The binder covered a surface of an ArsR/SmtB family metalloregulator, a transcription factor from Streptomyces, made up of helices, neighbouring strands and their connecting loops. Small and hydrophobic side chains lay there among glutamines and positively charged arginines.

Target sequence: MDAQQTRAAVAVLKALADPTRFTVLWELGRGERPVGELAELAGVQVAAVSQHLARLRSAGLVVSRREGTRIYYRAAGDHVRALLEDAFLVAGAVADSPGARRRPGPDA

The starting minibinder had 71 residues: NKLSREEKERYFELLLPIIQEFFRRYGGPPRSADEFADGFTEAVAQVFDDDEVPADFVQELYNQLLKIFLQ

Folding the sequences together gives this model.
Amino acid sequence: MDAQQTRAAVAVLKALADPTRFTVLWELGRGERPVGELAELAGVQVAAVSQHLARLRSAGLVVSRREGTRIYYRAAGDHVRALLEDAFLVAGAVADSPGARRRPGPDA
Amino acid sequence: NKLSREEKERYFELLLPIIQEFFRRYGGPPRSADEFADGFTEAVAQVFDDDEVPADFVQELYNQLLKIFLQ
Repeated sequence: MDAQQTRAAVAVLKALADPTRFTVLWELGRGERPVGELAELAGVQVAAVSQHLARLRSAGLVVSRREGTRIYYRAAGDHVRALLEDAFLVAGAVADSPGARRRPGPDA
Repeated sequence: NKLSREEKERYFELLLPIIQEFFRRYGGPPRSADEFADGFTEAVAQVFDDDEVPADFVQELYNQLLKIFLQ
């Protein structure tokens, strides 16, 4: 793996390092949506979703299409959806591990 | 609601390019809240190069553009 491939993979992971942005992308893996619907589904304002979508698009994780005067967003491909599913699988395994997410011991 | 001098200057620097992007995409102002939301989101992708822009600032841009286009 060359340095450019490593930087690209890290950029993808950095784009997902926000709970709201992760939620937005998750919803886009489940179907095409306009920004207004994404705002409702994520429980945030349109302006915030707009910033999240810009970051996701810059990372290559989201694409859009125009239909008439409307714009619909979707996850860029099946690999994006699979990445999010794997993130959940990993998170579940970590939560089941001894010491994961535990408060520090008495010496902490 | 009270923007610093630097935030006001940054606000005006971004406002015009966003308006220009709307006119480029639609040939005029948006005709509905849905078109506004769609157009704003696309303009943000073209104008905002830096994810350091505070969310409050982006929200204020959204509110001011809504007033400009849908009043």

All structures and binding effects described here were computed, and none was measured. Each candidate was made from the working design, the best one up to that point, and compared with it.

## Candidate 1: positions 26, 34 and 39

After the replacements Y to F at position 26, D to N at position 34 and G to A at position 39, the binder was predicted to bind tighter, and this became the working design. In helix 1, binder Y26 had only grazed target T69, whereas F26 lay against target R66, G68 and T69. Binder F22 also gained contacts with target R66, T69 and I71.

In helix 2, position 34 gave up its salt bridge to target R70, and elsewhere binder Y62 lost target A47. Position 39 made no lasting contact, though alanine may have steadied the helix. No single replacement could be given the credit.

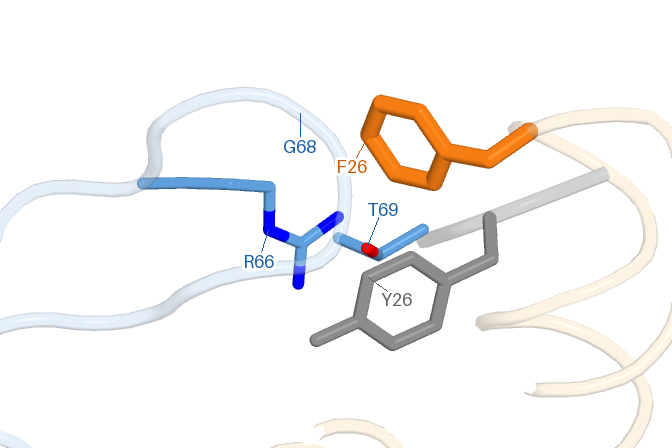
Y to F at position 26 beside target R66, G68 and T69, with the old binder overlaid on the new pose (old side chain gray, new one orange, target residues blue). Throughout, dashed lines are the polar contacts of just the one model drawn; the text counts only contacts that most of the models share.

## Candidate 2: position 58

The variant with V to K at position 58 performed far worse than the working design in the predictions. Binder V58, in helix 3, had rested against target A47 and Q51. The variant could not be placed reliably, perhaps because a long, charged lysine did not suit that compact contact.

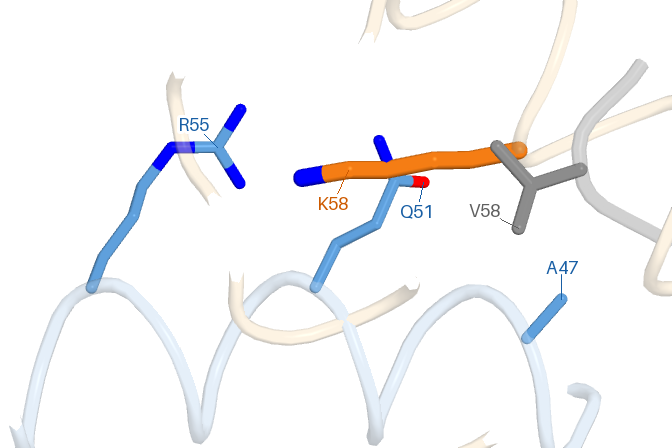
V to K at position 58, overlaid on the earlier pose, with target A47, Q51 and R55.

## Candidate 3: position 42

With E to Y at position 42, predicted binding was essentially unaffected, and the working design stayed. Binder E42, in helix 2, had formed a salt bridge with target R57, hydrogen-bonded to target Y73 and touched target I71. Tyrosine kept only the last, while binder E35 and D38 lost packing against target T69 and I71, respectively. The contacts did not explain why these losses cost so little.

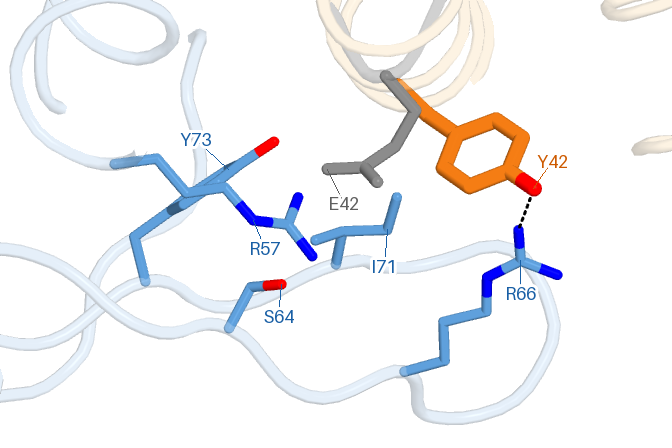
E to Y at position 42, with target R57, I71 and Y73.

## Candidate 4: position 38

Should the binder carry D to E at position 38, its affinity was predicted to fall sharply. From helix 2, binder D38 had nestled against target R70 and I71, forming a salt bridge with the former and a hydrogen bond with the latter's backbone. No dependable pose emerged with glutamate. Since the charge was unchanged, side-chain length probably mattered.

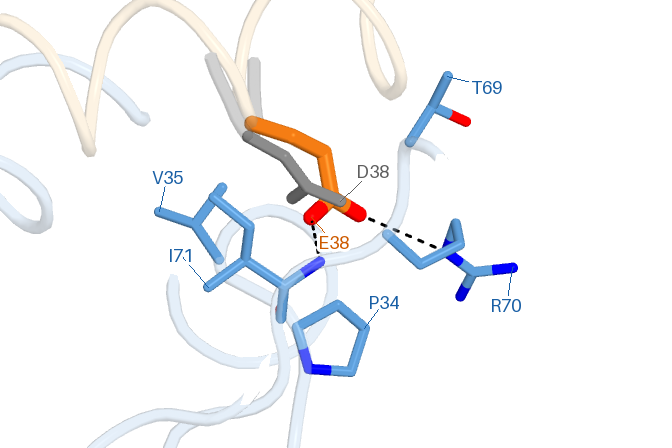
D to E at position 38, with target T69, R70 and I71.

## Candidate 5: positions 22, 38 and 53

With F to W at position 22, D to W at position 38 and V to N at position 53, binding was expected to be severely compromised. Binder F22 had covered target R66, T69 and I71, and the backbone of binder V53, in a loop, had bonded to target Q51. The new arrangement was uncertain. Losing the aspartate's bonds to target R70 and I71 was a plausible cause, given candidate 4.

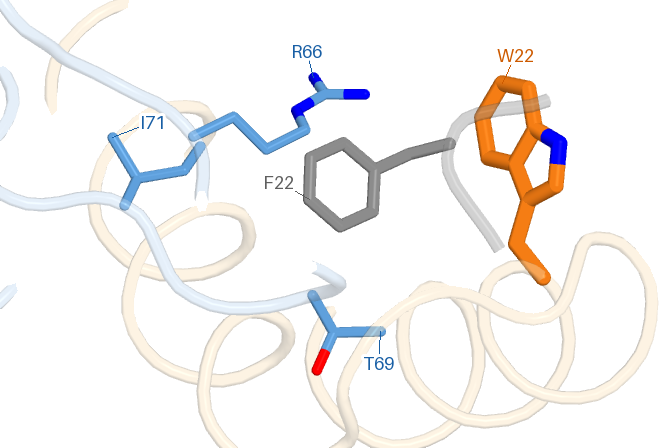
F to W at position 22, overlaid on the earlier pose, with target R66, T69 and I71.

## Candidate 6: positions 37, 41 and 55

After A to W at position 37, T to V at position 41 and A to L at position 55, the binder was predicted to bind far more loosely. In helix 2, binder T41 had sat among target V35, S50 and Y73, hydrogen-bonding to the serine. Binder A37 had brushed target V35 and V46, and binder A55 target A47 and Q51. No convincing complex formed. Valine's lack of a hydroxyl or the added bulk at either alanine could have been responsible.

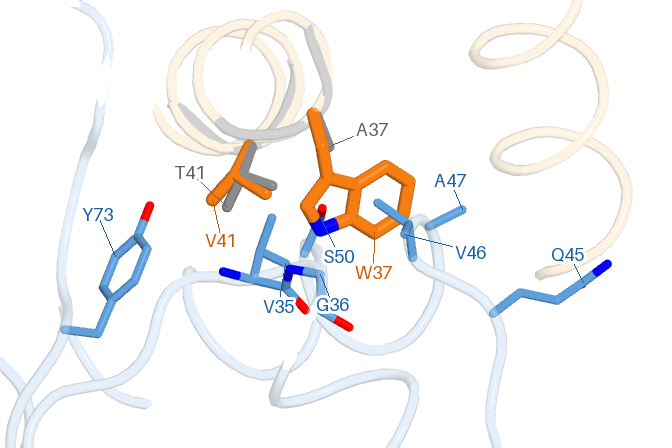
T to V at position 41 and A to W at position 37, overlaid on the earlier pose, with target V35, V46, S50 and Y73.

## Candidate 7: position 42

The variant with E to I at position 42 performed about on par with the working design in the modelling, and was not kept. Like tyrosine, isoleucine held on to target I71 but lost the bonds to target R57 and Y73, and binder E35 again left target T69. Nonpolar packing apparently sufficed here.

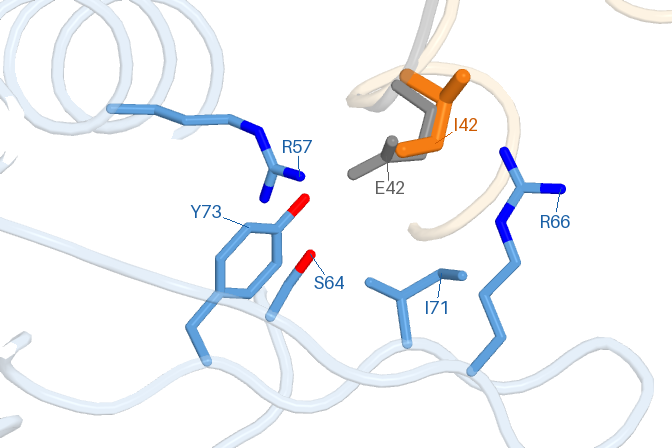
E to I at position 42, with target R57, I71 and Y73.

## Candidate 8: positions 31, 51 and 54

Under R to T at position 31, D to E at position 51 and P to Y at position 54, computed binding was much worse. All three lay in binder loops. Binder D51 had formed salt bridges with target R21 and R55, while binder R31 and P54 had only skimmed target T69 and Q51, respectively. With no trustworthy pose, shifted salt bridges or a loop loosened by losing proline remained guesses.

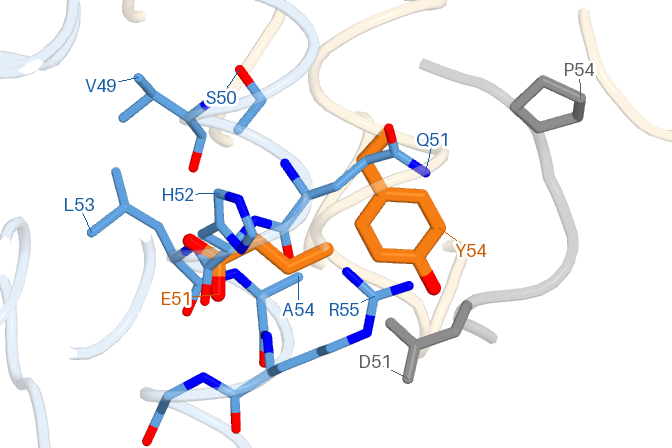
D to E at position 51 and P to Y at position 54, overlaid on the earlier pose, with target Q51 and R55.

## Candidate 9: position 41

For a binder carrying T to H at position 41, affinity was predicted to drop steeply. The variant found no reliable placement. Histidine's ring was probably too large for the space among target V35, S50 and Y73, where threonine had offered both a snug fit and a hydrogen bond.

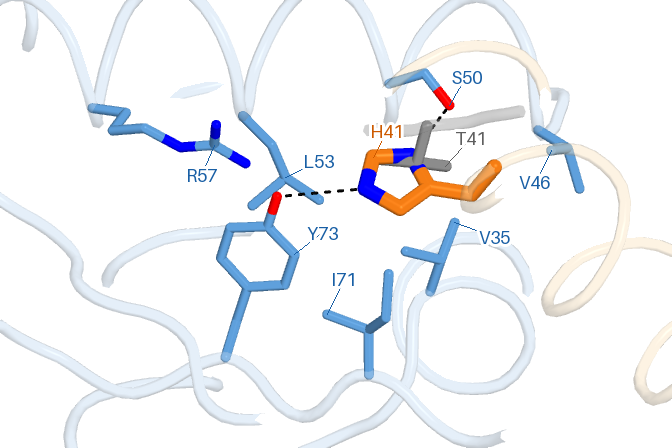
T to H at position 41, with target V35, S50 and Y73.

## Candidate 10: positions 9 and 18

With E to K at position 9 and I to L at position 18, binding was expected to improve, and both replacements entered the working design. Neither helix 1 position touched the target steadily before or after. Binder F22 lost target R66 and binder E35 lost target T69, so the contacts did not account for the gain. An effect on the binder's own fold or charge was possible.

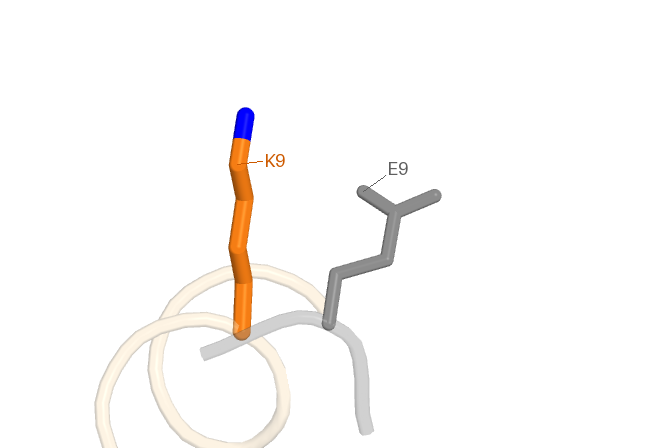
E to K at position 9, with no target residue near enough to draw.

## Candidate 11: position 17

After P to S at position 17, the modelled binder bound much more loosely. Binder P17, in helix 1, had made no persistent target contact, yet the variant could not be docked with confidence. The proline may have shaped the helix in a way the interface depended on.

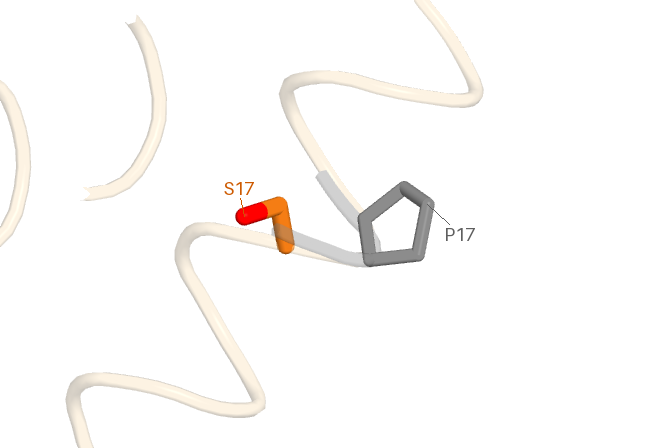
P to S at position 17, with no target residue near enough to draw.

## Candidate 12: position 50

The variant with D to I at position 50 was predicted to perform better than the working design, and took its place. In the loop after helix 2, binder D50 had made only glancing contact with target R55, whereas I50 formed a backbone hydrogen bond to target Q51. Because that bond did not use the side chain, isoleucine probably helped by changing how the loop sat.

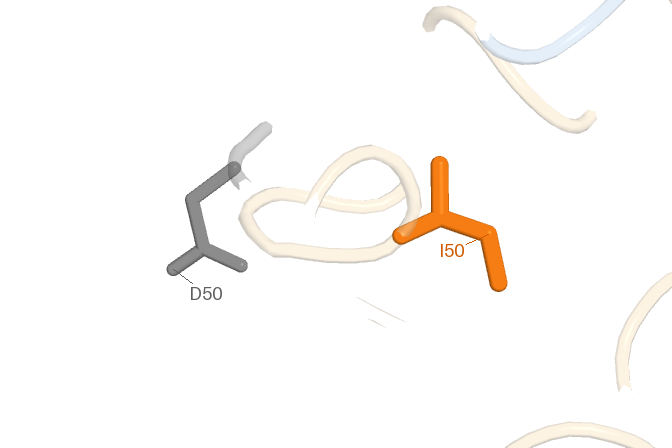
D to I at position 50, with the old binder overlaid on the new pose and no target residue near enough to draw.

## Candidate 13: positions 40 and 53

Under F to N at position 40 and V to N at position 53, predicted binding was far worse. Binder F40, in helix 2, had lain over target A47 and S50, and the backbone of binder V53 had bonded to target Q51. No credible pose resulted. Either polar replacement might have disrupted hydrophobic packing, but neither was tried alone.

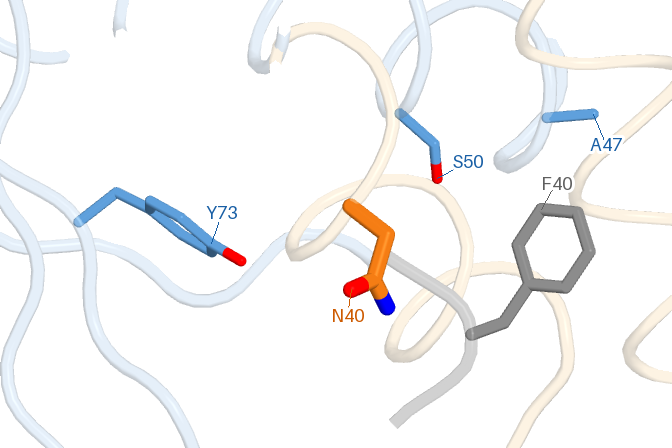
F to N at position 40, overlaid on the earlier pose, with target A47, S50 and Y73.

## Candidate 14: positions 44 and 55

Should the binder carry V to Y at position 44 and A to L at position 55, its affinity was expected to fall. In helix 2, Y44 kept valine's contact with target S50, reached target Q51 and A54, and hydrogen-bonded to that glutamine. In helix 3, L55 met target A47 and A48, where alanine had grazed target Q51. Binder F22 and F26 also picked up target R66 and G68, respectively.

However, binder F40 lost target A47, binder A45 lost target R57, and binder I50 lost its bond to target Q51. The larger side chains seemed to make new contacts by displacing more useful ones.

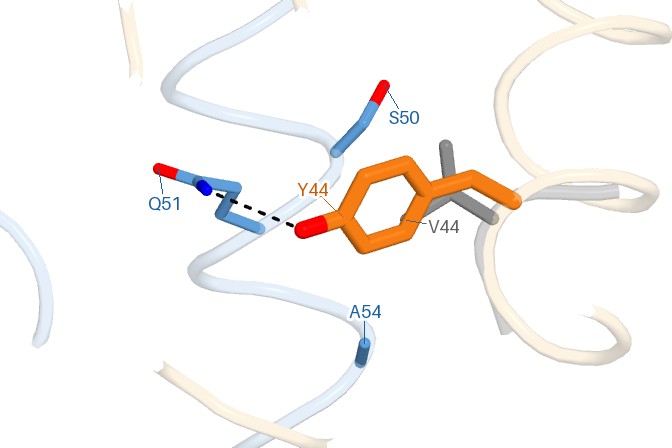
V to Y at position 44, with target S50, Q51 and A54.

## Candidate 15: positions 34 and 40

With N to W at position 34 and F to Q at position 40, modelled binding was badly compromised. Binder N34 had only brushed target G36 and R70, while binder F40 had covered target A47 and S50. As in candidate 13, a polar residue at position 40 came with an unresolved pose, suggesting that the ring mattered, although the bulky tryptophan could also have contributed.

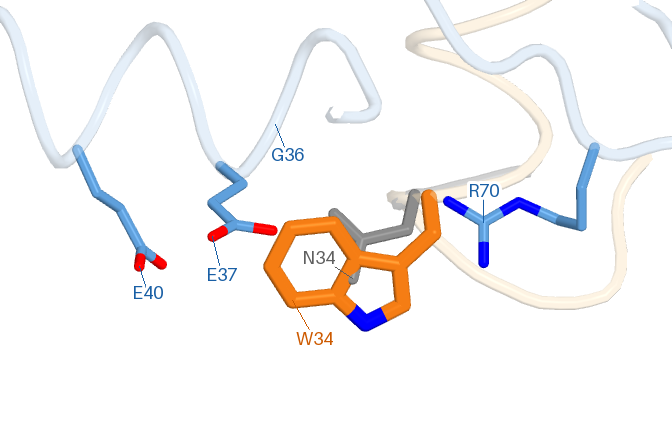
N to W at position 34, with target G36, E37, E40 and R70.

## Candidate 16: positions 27, 42 and 50

After G to D at position 27, E to M at position 42 and I to K at position 50, the binder was predicted to bind far more loosely. Loop position 27 lost its faint contact with target T69, and M42 kept only target I71. Binder K50 lacked the bond to target Q51, and binder D51 lost its salt bridge to target R55. Binder A45 left target R57, binder F26 traded target R66 for G68, and binder F22 gained packing and a backbone bond with target R66.

Since position 42 had tolerated similar losses before, the loop replacements were the likelier cause. Lysine may have been repelled by nearby target R55.

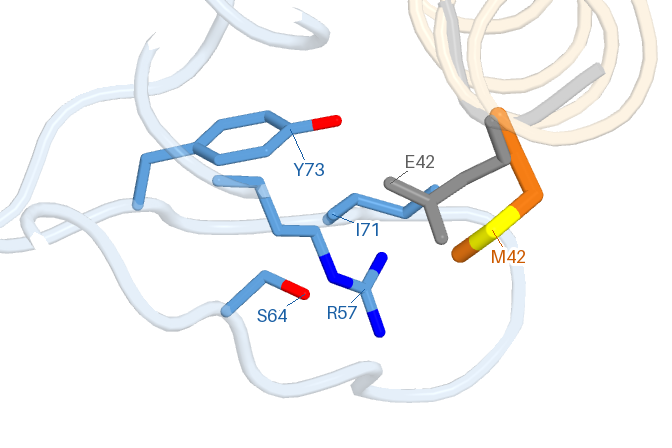
E to M at position 42, with target R57, S64, I71 and Y73.

## What the predictions favored

The best design was candidate 12: NKLSREEKKRYFELLLPLIQEFFRRFGGPPRSANEFADAFTEAVAQVFDIDEVPADFVQELYNQLLKIFLQ

It carried the replacements from candidates 1, 10 and 12, and was predicted to bind far better than the starting design, with a confidently modelled interface.

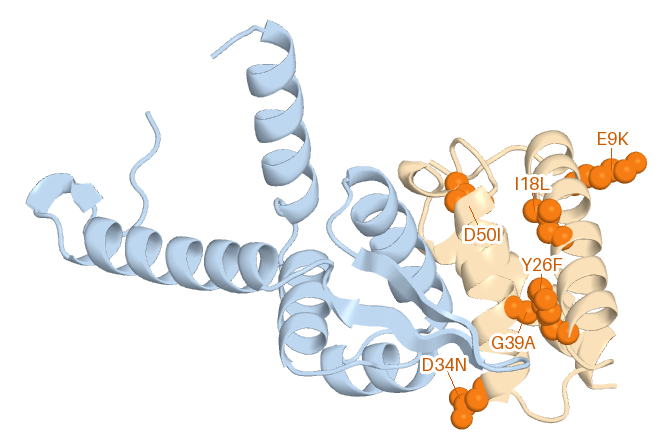
The final complex, with the target pale blue, the binder pale orange and side chains that differ from the start as orange spheres.

The predictions favored an interface built on binder helix 2. Its most selective positions appeared to be 38, with a short aspartate meeting target R70 and the backbone of target I71, and 41, with a small, hydroxyl-bearing threonine among target V35, S50 and Y73. Hydrophobic binder F40, V44 and V58 covered the target helix around A47, S50 and Q51, though only position 58 was tested alone. Position 42 accepted glutamate, tyrosine or isoleucine, each touching target I71.

On the flanks, the favored design placed the rings of binder F22 and F26 over target R66, T69 and I71. It also offered the loop backbone of binder I50 and V53 to target Q51, and acidic binder D51 to target R55. The predictions argued against a longer side chain at position 38, a ring at 41, lysine at 58 and serine in place of proline 17. Less certainly, because they came in combinations, they also disfavored polar residues at 40 and 53, lysine at 50 and added bulk at 44 and 55.